# Side-chain replacements in a minibinder against a bacterial DUF3253 protein

The binder covers a surface of the bacterial DUF3253 domain-containing protein made of helices and neighboring strands and loops, where nonpolar side chains lie among lysines and arginines. Every structure and effect described here is predicted, and none rests on measurement.

Target sequence: MPDDKIEIENINTPGRAGRVNRGKYLAMRDALLAVLPDRAPGLTVADAKQALLPRLPEELFPGGSTAGWWLKAVQLDLEAKGRIRRAALKPLHLYRVAD

Starting binder, 94 residues: QSEEEEQRNFIIIMAGMLLEDLDEVEETFSTTEVSDVFESLDRLIEEVEDYSSEALSIVRSAKSQFRRAARSRSIAMVRAIKRALRRLKRRFAQ

The predicted pose of the binder on its target:
Amino acid sequence: MPDDKIEIENINTPGRAGRVNRGKYLAMRDALLAVLPDRAPGLTVADAKQALLPRLPEELFPGGSTAGWWLKAVQLDLEAKGRIRRAALKPLHLYRVAD
Amino acid sequence: QSEEEEQRNFIIIMAGMLLEDLDEVEETFSTTEVSDVFESLDRLIEEVEDYSSEALSIVRSAKSQFRRAARSRSIAMVRAIKRALRRLKRRFAQ
Repeated sequence: MPDDKIEIENINTPGRAGRVNRGKYLAMRDALLAVLPDRAPGLTVADAKQALLPRLPEELFPGGSTAGWWLKAVQLDLEAKGRIRRAALKPLHLYRVAD
Repeated sequence: QSEEEEQRNFIIIMAGMLLEDLDEVEETFSTTEVSDVFESLDRLIEEVEDYSSEALSIVRSAKSQFRRAARSRSIAMVRAIKRALRRLKRRFAQ
């Protein structure tokens, strides 16, 4: 039986893992990875959020509720795992690591 | 590992997420970023309220301080909030 939680890391708290809802995490991760360019500097966090909102399942994020928190959780986890990077611009920009 | 240790780790992670939101908001004070900080504060309050009355007091004070910082767009007040949250993180990490 699959676990309904998934571990997340945070680039600012190395060595600590939290557990969050798997369905919401994966939906946000897939949406974020779908909208981010694979070259620096990428998109601002605000622009990425606006682009990913229509990709989120309504039943998991009714009216886009809580999307800000989940975006941050997924962002920091994917950065810790090396799947996305930040460009050192103001405001912050994010991009995917090209495979 | 115990349920208490797992909850403590999650609180530390959430405080780190809030600190990232605060780093972003002090650059622009955009409506979206201000809203994200309030959302993160509310989720952290919810997580600590049945775990530590000391942590709850600190995070509620941070929320009150952030409301004022956002209205005045005060970088100095945001930095003071960040210092308080870093101290909270360190205490739980020990």

In the starting model, binder helix 1 runs from target R16 past W69 to K72 and L76. Helix 2 meets target K49, T66 and W69, and the end of helix 4 reaches target R16. Each variant is made from the running best, initially this design.

1. The replacement R43->M brings a predicted decline in affinity from the running best. Methionine in helix 2 still packs against target W69, but binder E39 stops doing so. The arginine's positive charge may help position that glutamate, so R43 stays.

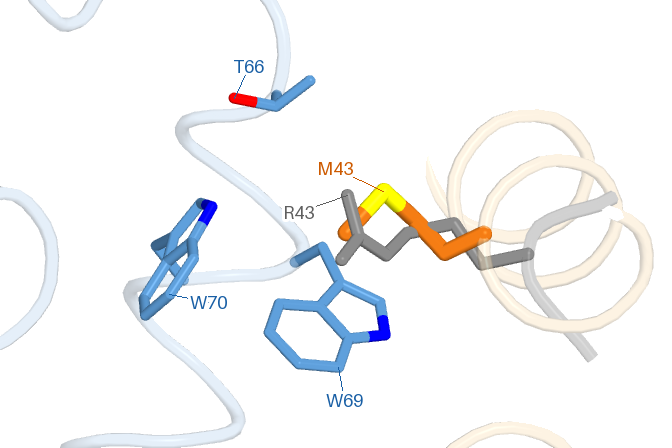
R43->M near target T66, W69 and W70, with the old side chain gray, the new one orange and target residues blue. The close-ups each come from a single predicted structure, whose polar contacts are dashed; some don't hold up in repeat predictions, and the text doesn't count them.

2. Given N9->L and E24->F, the model expects greatly diminished binding. In helix 1, N9 hydrogen-bonds to target R16 and E24 forms a salt bridge with target K72. Neither nonpolar substitute can make such bonds, and the variant has no reliable docked position. Their separate effects are unknown, and both are dropped.

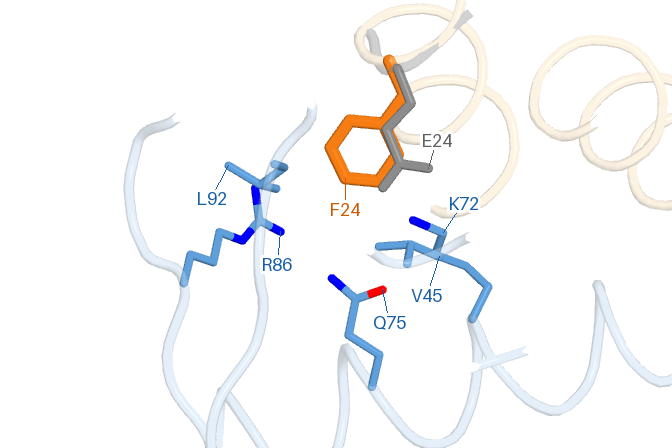
E24->F near target V45, K72, Q75, R86 and L92.

3. With T32->S, predicted binding moves sharply upward. Threonine in helix 2 only grazes target K49, whereas serine hydrogen-bonds to it, perhaps because the hydroxyl turns more freely without the adjoining methyl group. Binder E24 also gains packing against target V45, although binder D21 loses its salt bridge to target K72. This variant becomes the running best.

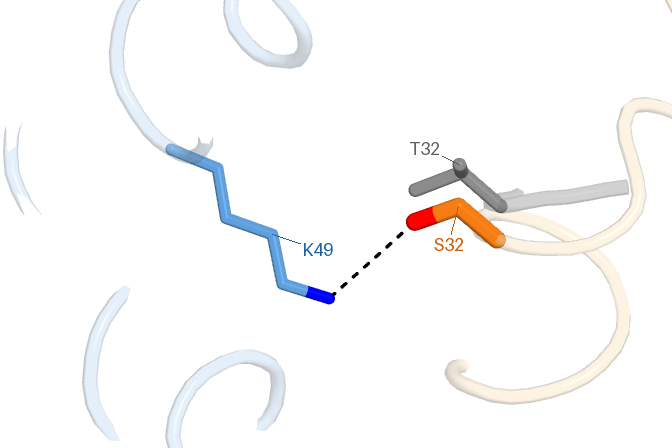
T32->S beside target K49.

4. The binder carrying F10->L is predicted to bind far less well than the running best. Phenylalanine in helix 1 spans target V20 and W69, while leucine touches G18 and V20 without reaching the tryptophan. Binder E6 gains a salt bridge to target R19, but binder I12, I13 and E24 each lose a contact. The smaller side chain appears to let the helix shift, and F10 is retained.

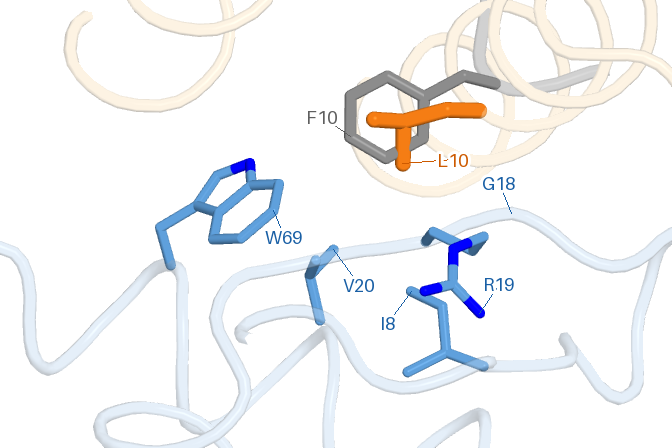
F10->L among target I8, G18, R19, V20 and W69.

5. For S32->D, computed affinity shows no real departure from the running best. A salt bridge to target K49 takes the place of the hydrogen bond. Either small, unbranched-at-the-base polar side chain seems able to present an oxygen to the lysine, and the added charge brings no evident advantage. Serine stays.

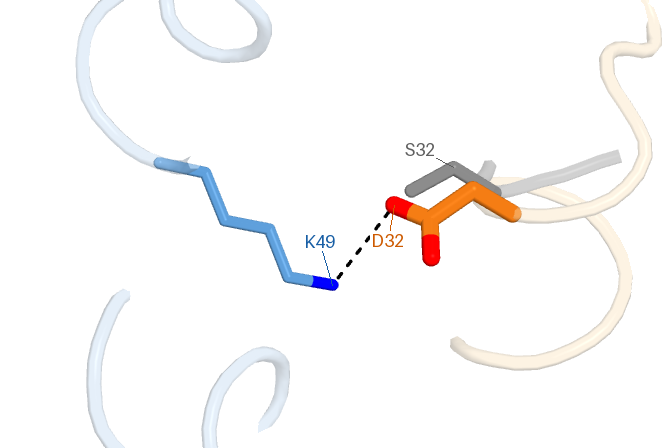
S32->D beside target K49.

6. Given N9->Y, binding is expected to be much diminished. Asparagine both hydrogen-bonds to target R16 and packs against it, but with tyrosine the model cannot place the binder with confidence. The ring may be too bulky here. The variant is set aside.

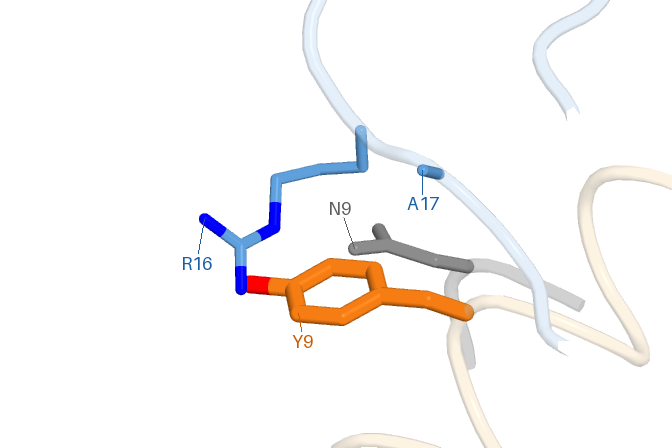
N9->Y near target R16 and A17.

7. With E27->P, the predicted direction of binding is steeply downward. Glutamate in helix 1 rests against target K90, which proline hardly reaches. Proline also lacks the backbone NH that a helix uses, and may distort this segment. Binder E24 loses target V45 and K72, and binder S32 loses its bond to target K49. New contacts, including the restored bridge from binder D21 to target K72, do not compensate, so E27 remains.

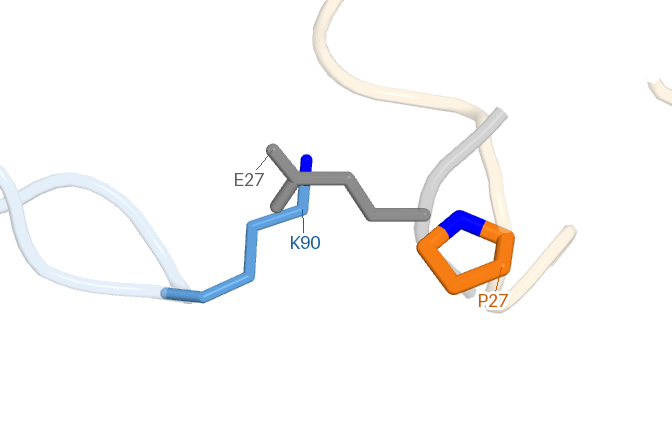
E27->P near target K90, with the old binder laid onto the new pose.

8. The binder carrying Q1->L falls far short of the running best in modelled binding. The terminal glutamine only brushes target A17, and leucine makes no lasting contact. So small a change in contacts does not explain the result. Q1 is kept.

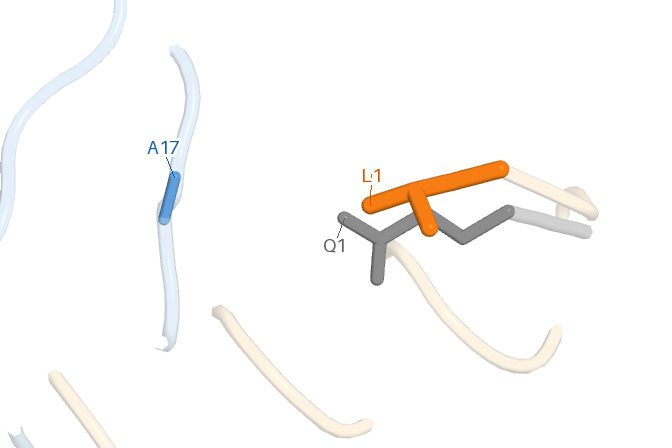
Q1->L near target A17.

9. Together, M17->I and V59->L give a predicted improvement in affinity. Isoleucine in helix 1 keeps methionine's packing against target W69, K72 and A73 but gives up L76. Position 59, in helix 3, has no steady target contact with either residue. Binder I13 trades target N10 for I8 and E9, binder D36 gains target G68, and binder F10 leaves target W69. The gain could reflect interface fit or the binder's internal packing, and neither replacement can be credited alone. Both enter the running best.

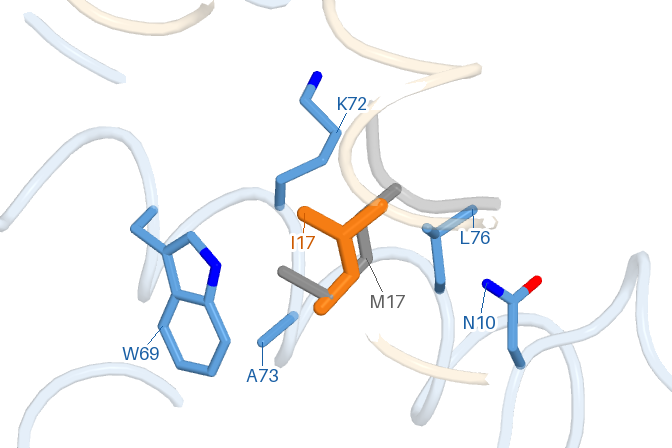
M17->I among target N10, W69, K72, A73 and L76.

10. Given N9->D and T28->V, the model expects essentially unaltered binding. Aspartate, similar in size to asparagine, turns the hydrogen bond with target R16 into a salt bridge. Valine in helix 1 packs against target P91, where threonine had no regular partner. These plausible contacts yield no net gain, and neither replacement is carried forward.

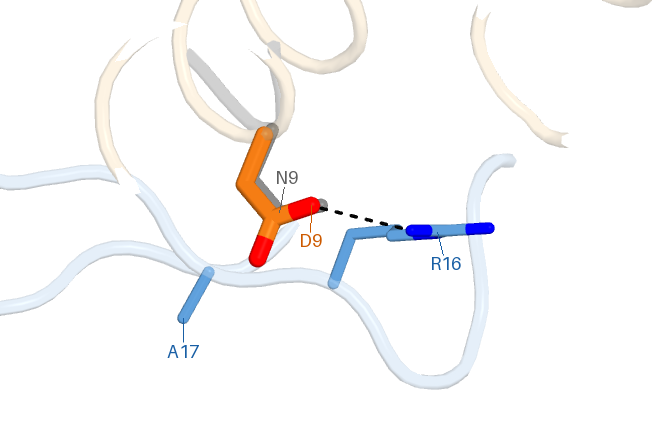
N9->D near target R16 and A17.

11. With D36->S, predicted binding turns sharply downward. Aspartate in helix 2 forms a salt bridge with target K49 and packs against G68, while the shorter, neutral serine holds neither. Binder S32, E39 and E24 also lose contacts with target K49, T66 and V45, respectively. D36 appears to anchor this whole region, and it stays.

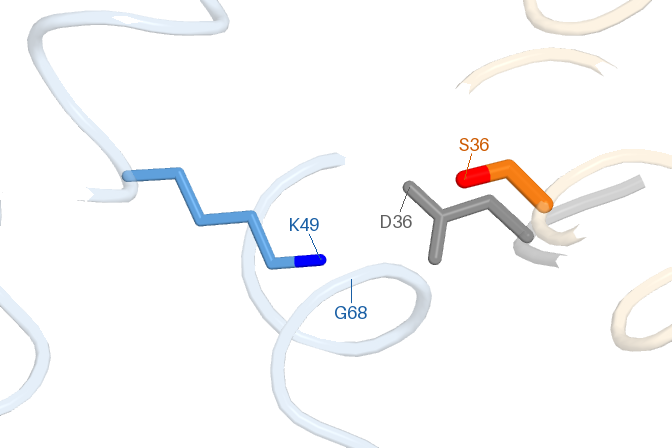
D36->S near target K49 and G68.

12. The binder carrying E24->P and E39->A is computed to underperform the running best by a wide margin. E24 had engaged target V45 and K72, and E39 had lain against target T66 and W69. Neither new residue keeps a steady contact, and the bond from binder S32 to target K49 also disappears. Lost side-chain contacts and a proline-distorted helix could both contribute. The pair is discarded.

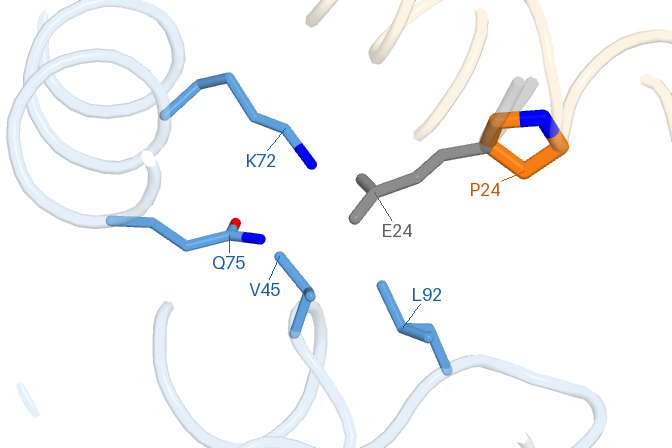
E24->P near target V45, K72, Q75 and L92.

13. For V48->A, the prediction is a large decline in affinity. This helix 2 position has no steady target contact before or after, and binder I13 even gains one with target T13. The interface therefore offers no explanation, although the smaller alanine might weaken packing within the binder. V48 is retained.

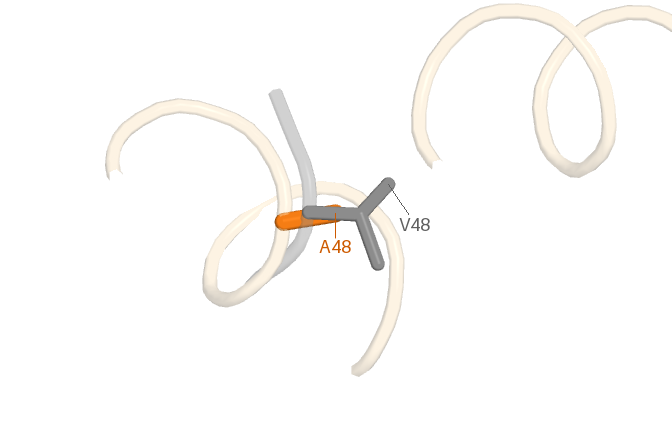
V48->A, with no target residue close enough to be drawn.

14. Given G16->A, the model expects improved binding. Glycine in helix 1 lightly touches target N10 and L76, and alanine extends this faint contact to N12 and T13. Binder I13 returns to target N10 from I8 and E9, while binder K89 loses a hydrogen bond to target T13. Alanine favors a helix more than glycine does, so it may steady the segment as well as fill a small space. This variant becomes the running best.

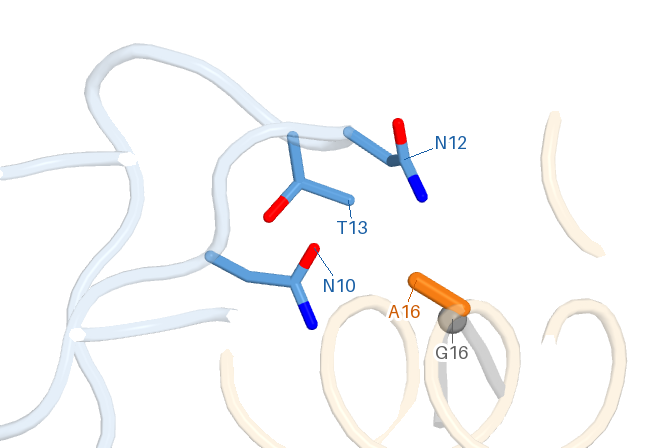
G16->A beside target N10, N12 and T13.

15. With A93->S, predicted binding moves in neither direction. Both residues, at the end of helix 4, make a backbone hydrogen bond with target R16, which probably explains why the added hydroxyl matters little. Alanine stays.

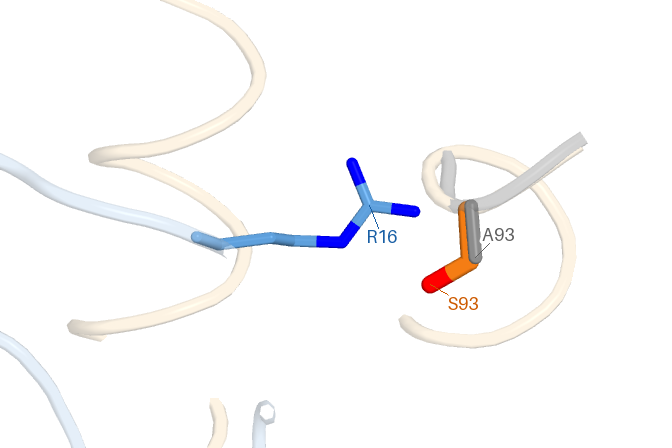
A93->S beside target R16.

16. The binder carrying E24->D roughly matches the running best in predicted binding. The shorter acid keeps the salt bridge to target K72 but loses the packing against V45, suggesting that charge matters more here than length. Glutamate is kept.

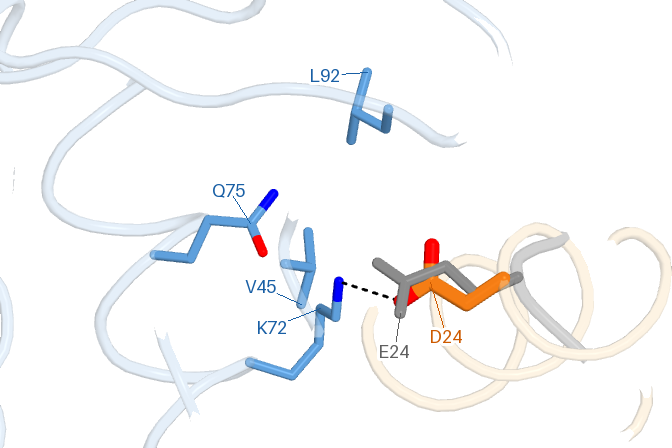
E24->D near target V45, K72, Q75 and L92.

17. Combining N9->D and R43->F produces a large predicted decline in affinity. Aspartate forms a salt bridge with target R16, and phenylalanine packs against target W69 as arginine did. However, binder E39 loses target T66 and W69, and binder F10 loses target V20. The results of variants 1 and 10 cast more suspicion on R43->F, though it is not tested alone. Neither replacement is adopted.

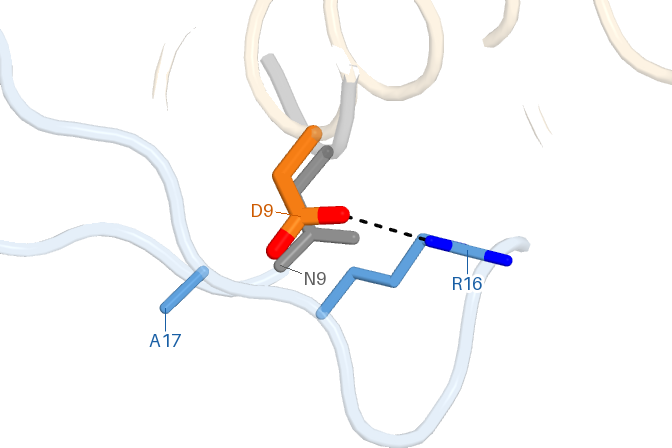
N9->D near target R16 and A17.

The best design overall is variant 14, which carries G16->A, M17->I, T32->S and V59->L. Its interface is modelled with confidence, and it is predicted to bind far better than the starting design.

Final binder: QSEEEEQRNFIIIMAAILLEDLDEVEETFSTSEVSDVFESLDRLIEEVEDYSSEALSILRSAKSQFRRAARSRSIAMVRAIKRALRRLKRRFAQ

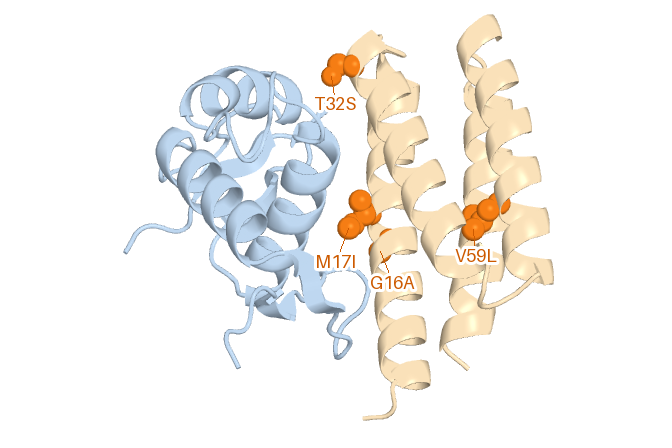
The whole final complex, with the target pale blue, the binder pale orange and side chains that differ from the start as orange spheres.

Against this target, the predictions favor a nonpolar center on helix 1, with polar partners for the surrounding basic residues. Binder F10 covers target V20, I13 lies against target N10, R16 and A17, and M14 and I17 meet target W69. Alanine is preferred to glycine at binder position 16. On helix 2, E39 and R43 also rest against target W69.

Target K49 is best served by aspartate at binder position 36 and serine or aspartate at 32. Target K72 accepts either acid at binder position 24, while target R16 suits a compact polar residue at 9. Binder E20 links target N12 and R86 throughout the comparison of starting and final models, though it is never varied.

The predictions disfavor prolines in helix 1, bulky or nonpolar residues at position 9, nonpolar substitutes for R43, and smaller side chains at F10 or D36. They also favor keeping binder Q1 and V48, despite their having little or no contact with the target.